Interviewer: The target is the KH type-2 domain of GTPase Era from Lactobacillus delbrueckii subsp. bulgaricus.

Target sequence: IREQILRLTDQEVPHSTAVWVDQMNQRINGKLQIDATIFVEKDGQKRIIIGQRGSMIKQIGMRSRKEIENLLGEKVNLKLWVKVRR

Starting antibody Fv, with heavy (H:) and light (L:) chains each numbered sequentially: VH: QVQLQQSGAELMKPGASVKISCKATGYSFDDYYIEWVKQRPGHGLEWIGEIYPGFGITNYNEKFKGKATFTADTSSNTAYMQLSSLTSEDSAVYYCARGNLRDFNPIDYWGQGTSVTVSS VL: DIKMTQSPSSMYASLGERVTITCKASQDIGENLSWFQQKPGKSPKTLIYRADNLQDGVPSRFSGSGSGQDYSLTISSLEYEDMGIYYCLQDNVGPYTFGSGTKLEIK

Modelled complex:
Amino acid sequence: IREQILRLTDQEVPHSTAVWVDQMNQRINGKLQIDATIFVEKDGQKRIIIGQRGSMIKQIGMRSRKEIENLLGEKVNLKLWVKVRR
Amino acid sequence: QVQLQQSGAELMKPGASVKISCKATGYSFDDYYIEWVKQRPGHGLEWIGEIYPGFGITNYNEKFKGKATFTADTSSNTAYMQLSSLTSEDSAVYYCARGNLRDFNPIDYWGQGTSVTVSS
Amino acid sequence: DIKMTQSPSSMYASLGERVTITCKASQDIGENLSWFQQKPGKSPKTLIYRADNLQDGVPSRFSGSGSGQDYSLTISSLEYEDMGIYYCLQDNVGPYTFGSGTKLEIK
Repeated sequence: IREQILRLTDQEVPHSTAVWVDQMNQRINGKLQIDATIFVEKDGQKRIIIGQRGSMIKQIGMRSRKEIENLLGEKVNLKLWVKVRR
Repeated sequence: QVQLQQSGAELMKPGASVKISCKATGYSFDDYYIEWVKQRPGHGLEWIGEIYPGFGITNYNEKFKGKATFTADTSSNTAYMQLSSLTSEDSAVYYCARGNLRDFNPIDYWGQGTSVTVSS
Repeated sequence: DIKMTQSPSSMYASLGERVTITCKASQDIGENLSWFQQKPGKSPKTLIYRADNLQDGVPSRFSGSGSGQDYSLTISSLEYEDMGIYYCLQDNVGPYTFGSGTKLEIK
């Protein structure tokens, strides 16, 4: 998850992004539930990650979910939050 | 507990403008998209566009550019859609709905709908 | 614009029957597909998002599947309250586009 997020954000917000996995719980409908938070330092960085129609964070989520599913061999449901942290 | 309460039905004359409101309660208004959807009898559902109230980011379906304008008032947790230059083709039920970016769910809750009727 | 083709346009089914409704996208939509139910005189209700995730409060007899261009909604055992019109929606590429709907009636 963290590696994929950093790869996609390096072009836009490389120095201010941190990621925490908030929860990793047992499945709903056979899926592993993962909640994670992307921390940025400023509102401008959050605006970039959200982008038009949430395009950057959506791309991060889809790629991360697929990579985690490949690693674990099971379906994953991923929730992503973006918060400003000083 | 998430609720989207829309303004009441409108009877309008051709050429007029109408502004539909959508008051959000039960969640953090600034952090979710508001989607706007048109439904005409026999024509199904059409996505008009969306607004992200926290940053004022708007995305319009090209078909509705010039027809629809989105605004939001974060102090009252209310989104608005203005429809201009009304014609009979604008007679429809209009929905606001919440886009949940965190779950990657484009629409998780719907308003009750606002009927707009444009008389000939 | 991505065209969403629903099949069938209408159908009849018996109580307790397994019902499947399909939705085909004109291109790969990466599982960015939702299903909605609309009963007469009501606003639509979200059933499924991202192809196979059940919305909270939706009965477990509803399920979604599919990938690429081909998606389906399944009702494992039809109940009377399931009558209505079902719509799919793609949100992979703007403008977001709905299917034309499937009317489900009970014999």

All structures and binding effects here are computed, not measured.

What happens with E to Q at position H:50?

Designer: H:E50 forms a salt bridge with target R53. Predicted affinity is about the same after the change. Glutamine makes no lasting contact with the target, which suggests that this bridge contributes little overall. The parent sequence keeps glutamate.

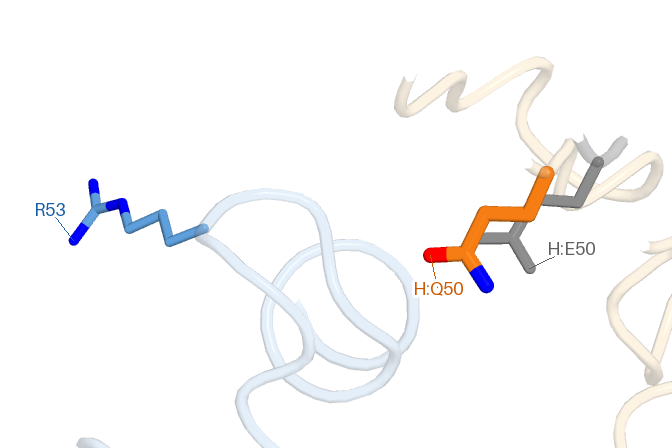
E to Q at position H:50 beside target R53, with the old side chain gray, the new one orange and target residues blue. Throughout, dashed lines are the polar contacts of just the one model drawn; some don't hold up in repeat predictions, and the text doesn't count them.

Interviewer: And Y to L at position L:96?

Designer: L:Y96 rests against target R53. This variant is predicted to bind about as well as the parent sequence, and is not kept. Leucine still meets R53, while H:F55 picks up target D43, so an aromatic ring seems unnecessary for this packing.

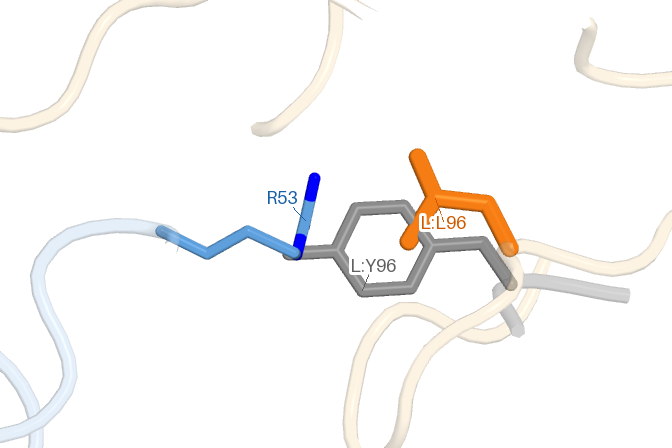
Y to L at position L:96, next to target R53.

Interviewer: What about combining F to P at position H:55, L to T at H:101, N to H at L:32 and G to R at L:94?

Designer: H:F55 lies against target K46, R47 and I50, with a backbone hydrogen bond to R47. H:L101 covers target I50, G54 and I57, L:N32 meets M62, and L:G94 grazes R53. Predicted affinity falls sharply. No reliable bound structure emerges, so contacts cannot explain the loss. Removing hydrophobic surface around I50 may contribute, but no single change can be blamed.

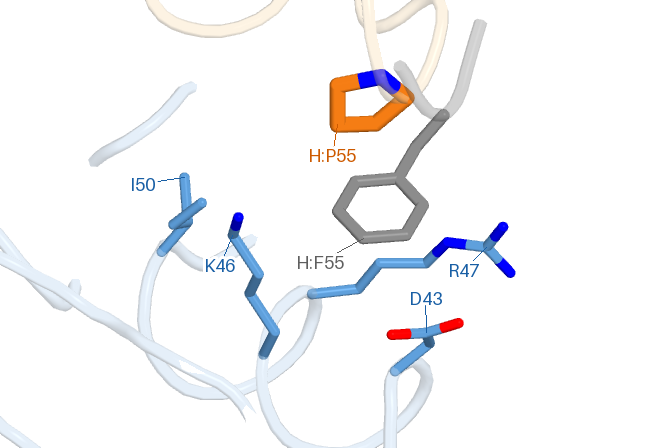
F to P at position H:55, with target D43, K46, R47 and I50.

Interviewer: How about F to E at position H:55, R to T at H:102, F to Y at H:104 and R to T at L:50?

Designer: H:F55 has the contacts just described. H:R102 pairs backbone to backbone with target L80 and leans on W81. H:F104 sits against target K58, G61 and L80, while L:R50 hydrogen-bonds to N77 near the like charge of R65. The result is a large predicted loss. The binding arrangement is too uncertain to interpret, although making both phenylalanine sites more polar is a plausible cost.

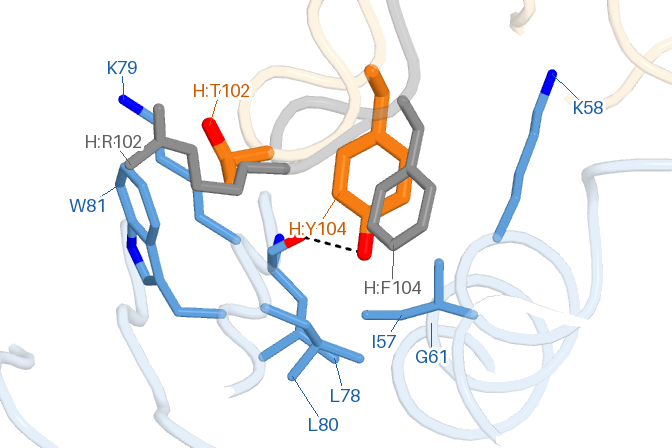
F to Y at position H:104 and R to T at H:102, with target K58, G61, L80 and W81.

Interviewer: What does F to W at position H:55 do alone?

Designer: It enlarges the ring lying on target K46, R47 and I50, and predicted affinity is lower. Tryptophan touches the same residues, but the backbone hydrogen bond to R47 disappears. A new salt bridge from L:E31 to target K66 does not compensate. The site may accommodate extra bulk poorly.

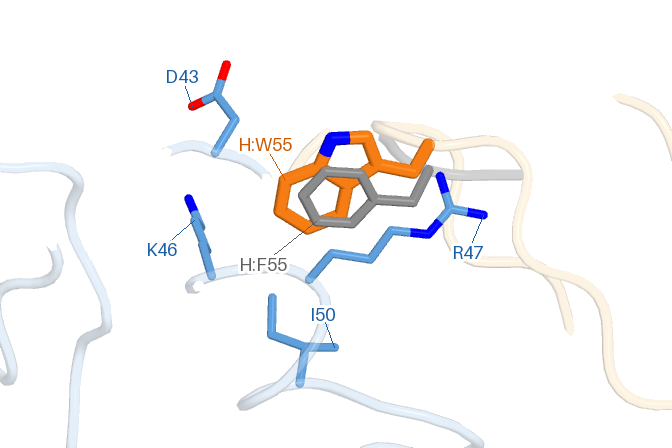
F to W at position H:55, among target D43, K46, R47 and I50.

Interviewer: Take Y to H at position H:52, D to Q at H:103, E to S at L:31 and N to I at L:32. What follows?

Designer: H:Y52 contacts target I50 and L:N32 contacts M62, while H:D103 and L:E31 form salt bridges with K79 and R65, respectively. The combination is computed to be strongly unfavorable. It yields no dependable placement on the target. Losing both acids against a basic surface could matter, but their effects cannot be separated from the rest.

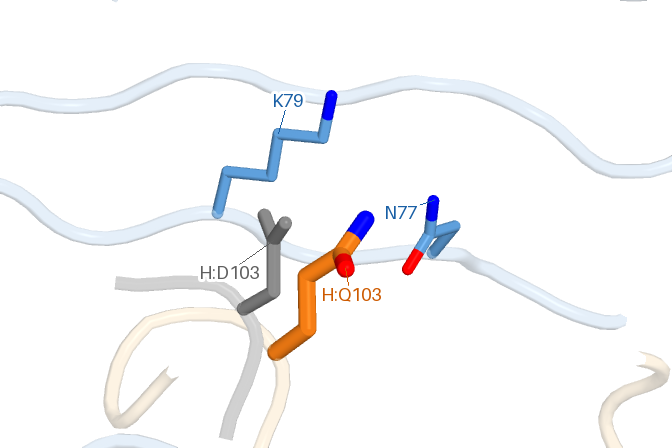
D to Q at position H:103, near target N77 and K79.

Interviewer: And D to E at position H:31, R to P at H:102, D to N at H:103 and N to W at L:32?

Designer: H:D31 bridges to target K46 and H:D103 to K79. H:R102 holds the backbone of target L80 and touches W81, and L:N32 meets M62. Predicted affinity rises, and this variant becomes the parent sequence.

H:E31 preserves the K46 bridge. H:P102 keeps the L80 backbone bond and nestles against K79 and W81, while H:N103 only brushes N77 and K79. L:W32 spans K58 and M62. Elsewhere, H:Y32 gains contact with W81 and H:F55 with D43. Proline may stiffen the loop while removing a positive charge near K79, and tryptophan may bury more surface, but the credit belongs to the whole set.

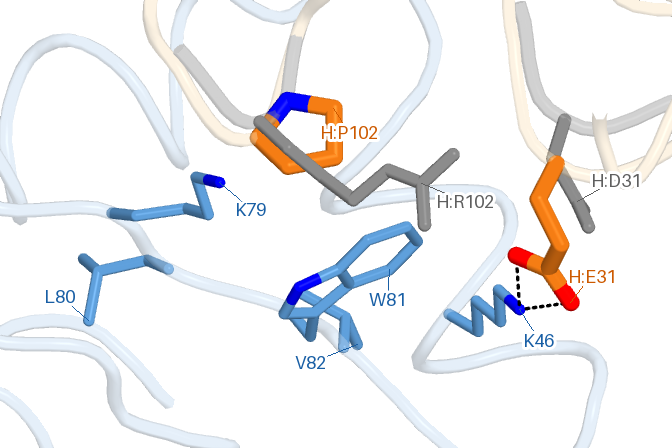
R to P at position H:102 and D to E at H:31, with target K46, K79, L80 and W81.

Interviewer: What comes of Y to T at position H:32?

Designer: H:Y32 now lies against target W81. The variant is predicted to bind worse. Threonine has no persistent target contact, and H:L101 loses its hold on target G54 and I57. The ring probably both covers W81 and supports the neighboring CDR-H3 loop.

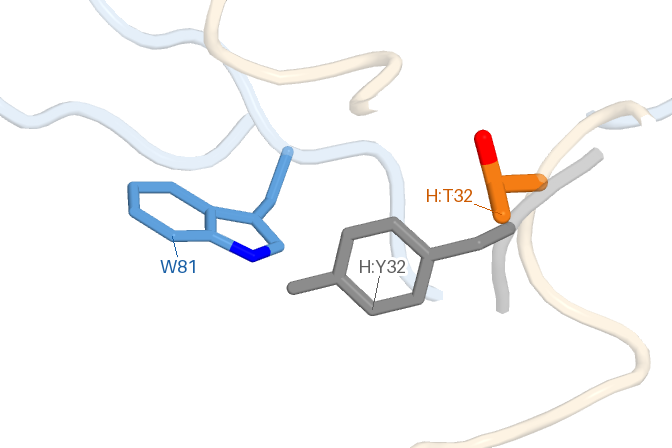
Y to T at position H:32, beside target W81.

Interviewer: How does N to Q at position H:103 fare?

Designer: H:N103 only skims target N77 and K79, yet predicted affinity falls. Glutamine grazes W81 instead. The H:F55 backbone bond to target R47, the L:E31 bridge to R65 and a hydrogen bond from L:Y96 to K58 all vanish. Such scattered losses suggest that the longer side chain shifts how the antibody sits.

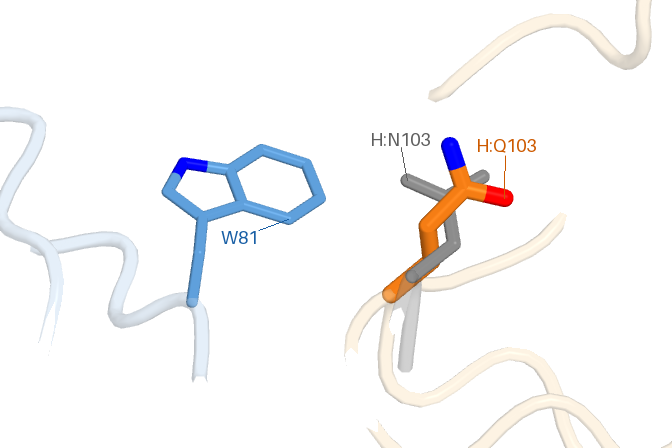
N to Q at position H:103 near target W81, with the old binder overlaid on the new pose.

Interviewer: And G to E at position L:94?

Designer: L:G94 makes only glancing contact with target R53. The change brings a predicted loss. Glutamate presses against R53 without forming a salt bridge, and H:Y33 loses its packing with target I50. A side chain here may crowd the site, even when its charge looks complementary.

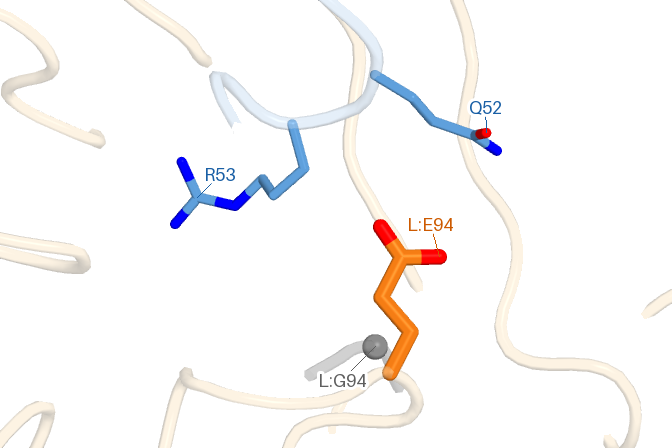
G to E at position L:94, with target Q52 and R53.

Interviewer: What about F to L at position H:55?

Designer: In this parent sequence, H:F55 touches target D43, K46 and R47, and its backbone bonds to R47. Predicted affinity is higher with leucine, which is carried forward. It keeps that packing, though the backbone bond is absent here, and H:Y52 now both lies against target K46 and hydrogen-bonds to it. A smaller hydrophobic group may let the loop settle closer, consistent with the predicted loss for tryptophan.

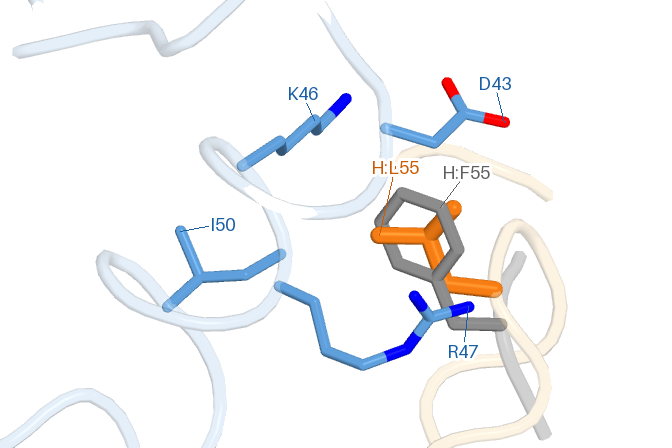
F to L at position H:55, among target D43, K46, R47 and I50.

Interviewer: What happens with N to Y at position H:103?

Designer: The asparagine has just its light contact with target N77 and K79. Replacing it is computed to be unfavorable. Tyrosine nevertheless reaches target G61, M62 and L78 and hydrogen-bonds to R65, while L:Y49 gains a bond to N77. These contacts do not explain the loss. Together with glutamine, the result hints that larger residues strain this loop.

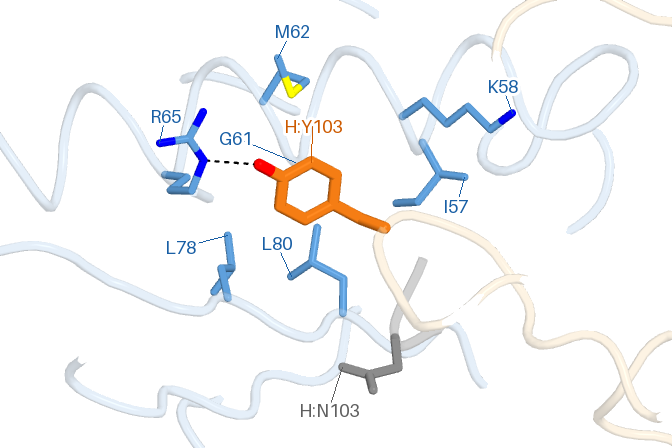
N to Y at position H:103 with target G61, M62, R65 and L78, the old binder superimposed on the new pose.

Interviewer: And Y to W at position L:49?

Designer: This framework tyrosine just brushes target N77. Predicted affinity falls. Tryptophan engages N77 no further, while H:L101 loses target I57 and L:Y96 loses its hydrogen bond to K58. The larger ring may displace nearby loops.

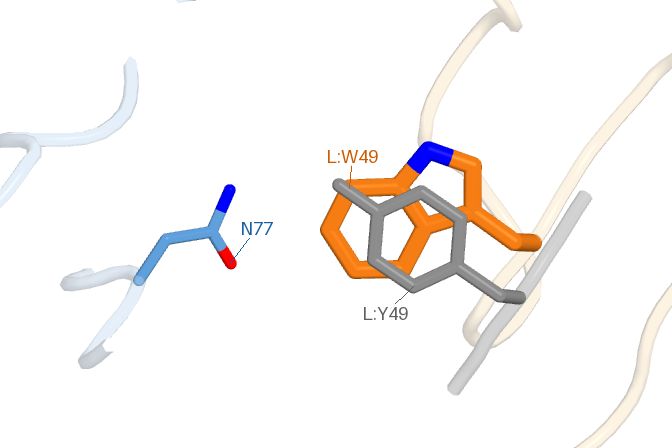
Y to W at position L:49, near target N77.

Interviewer: What about Y to Q at position H:32, Y to L at H:33, Y to F at H:52 and G to F at L:94 together?

Designer: H:Y32 touches target W81, and H:Y33 hydrogen-bonds to the I50 backbone. H:Y52 bonds to target K46 and covers K46 and I50, while L:G94 grazes R53. Predicted affinity is much lower. H:Q32 hardly reaches W81, H:L33 has no stable contact, and H:F52 retains packing but lacks the bonding hydroxyl. L:F94 meets R53, and H:L101 loses I57. The lost tyrosine interactions probably add up, though their individual shares are unknown.

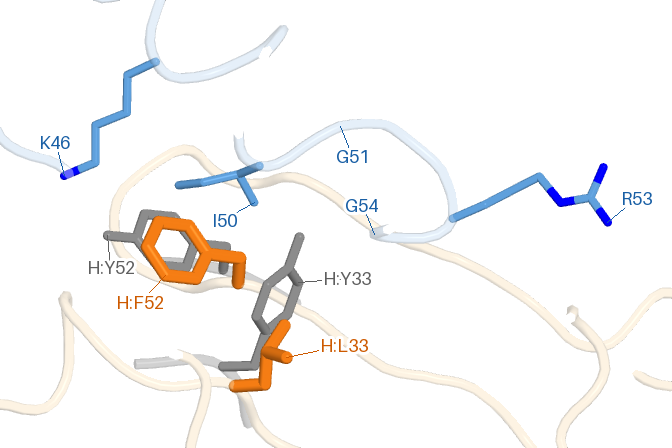
Y to F at position H:52 and Y to L at H:33, with target K46, I50, G51, R53 and G54.

Interviewer: How does D to E at position L:91 fare?

Designer: L:D91 holds target K58 through a salt bridge and a backbone hydrogen bond. This variant is predicted to bind far worse. The backbone bond survives, but the bridge goes, as does the contact between H:L101 and target I57. The charge is unchanged, so the extra methylene probably misplaces the carboxylate.

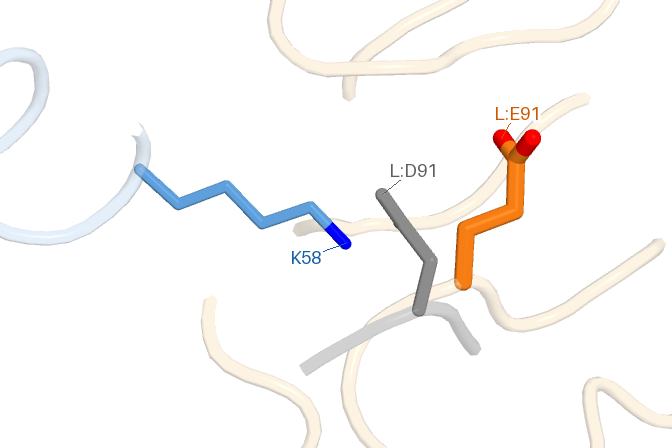
D to E at position L:91, beside target K58.

Interviewer: And D to V at position L:91?

Designer: Starting from the same aspartate grip on target K58, there is again a large predicted loss. Valine keeps only the backbone bond and cannot balance the lysine's charge. Both variants suggest that K58 needs an acid with aspartate's reach.

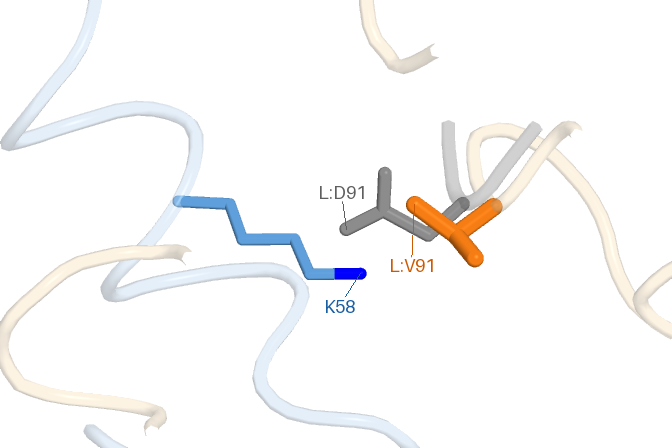
D to V at position L:91, beside target K58.

Interviewer: What does I to M at position H:107 do?

Designer: H:I107 sits in CDR-H3 without a sustained target contact. The change gives a predicted gain and joins the parent sequence. Methionine makes no sustained contact either, and the only new feature is L:R50 approaching the like-charged target K31, which does not explain a gain. Better packing within the antibody is one possibility.

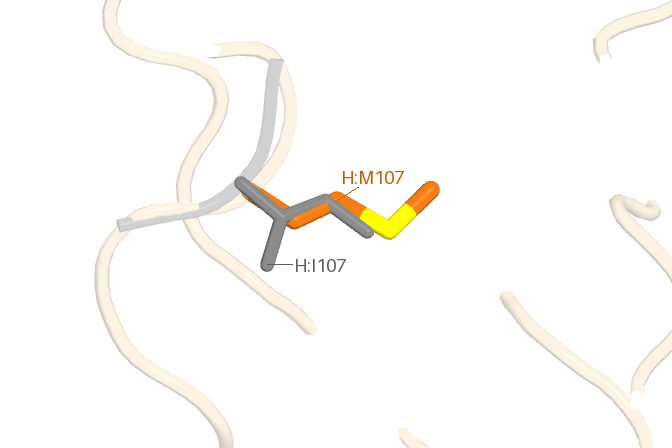
I to M at position H:107, with no target residue near enough to show.

Interviewer: And F to M at position H:104?

Designer: H:F104 fits against target I57, K58, G61 and L80, between a helix and a strand. Predicted affinity is lower, so phenylalanine stays. Methionine retains K58 and G61 but loses I57 and L80, and L:R50 is no longer close to target K31. The broad ring seems to fill this hydrophobic site better than a slender chain.

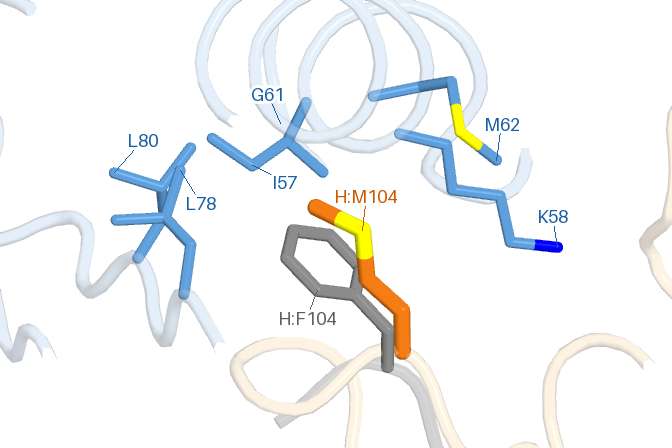
F to M at position H:104, with target I57, K58, G61 and L80.

Interviewer: Which design comes out best overall?

Designer: It carries H:E31, H:L55, H:P102, H:N103, H:M107 and L:W32. It is predicted to bind far better than the starting antibody, with a confidently modelled interface.

Its sequence: VH: QVQLQQSGAELMKPGASVKISCKATGYSFDEYYIEWVKQRPGHGLEWIGEIYPGLGITNYNEKFKGKATFTADTSSNTAYMQLSSLTSEDSAVYYCARGNLPNFNPMDYWGQGTSVTVSS VL: DIKMTQSPSSMYASLGERVTITCKASQDIGEWLSWFQQKPGKSPKTLIYRADNLQDGVPSRFSGSGSGQDYSLTISSLEYEDMGIYYCLQDNVGPYTFGSGTKLEIK

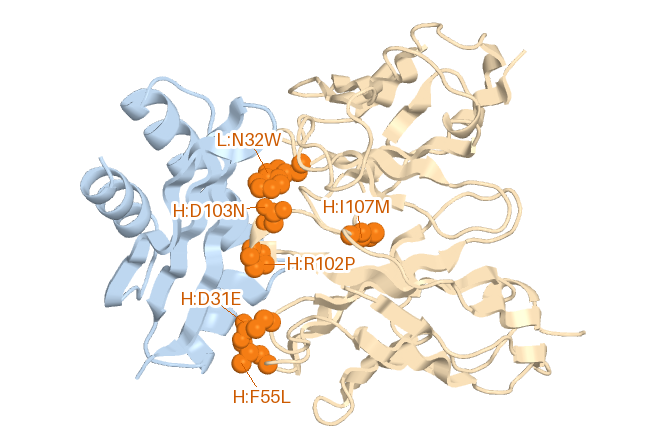
The whole final complex, with the target pale blue, the binder pale orange and side chains that differ from the start as orange spheres.

Interviewer: What does this target want from a binder?

Designer: The predictions favor a hydrophobic center, with H:L101 over target I50 and I57 and an aromatic H:F104 reaching I57 and L80. Beside it, they strongly favor aspartate at L:91 for target K58, whereas the starting salt bridge to R53 appears dispensable.

Along the target strand, they favor a ring at H:32 against W81, and the backbone bond from H:102 to L80 persists in the best design. H:P102, H:E31, H:N103 and L:W32 are supported as a group. Around target K46 to G51, the favored arrangement has a modest hydrophobic residue, leucine, at H:55, and retains hydrogen-bonding tyrosines at H:33 and H:52. Methionine at H:107 appears to help indirectly.

The predictions argue against tryptophan at H:55 or L:49, larger residues at H:103, glutamate in place of L:G94, and a longer or uncharged side chain at L:91. On this basic surface, they favor precise fit over simply adding contacts or negative charge.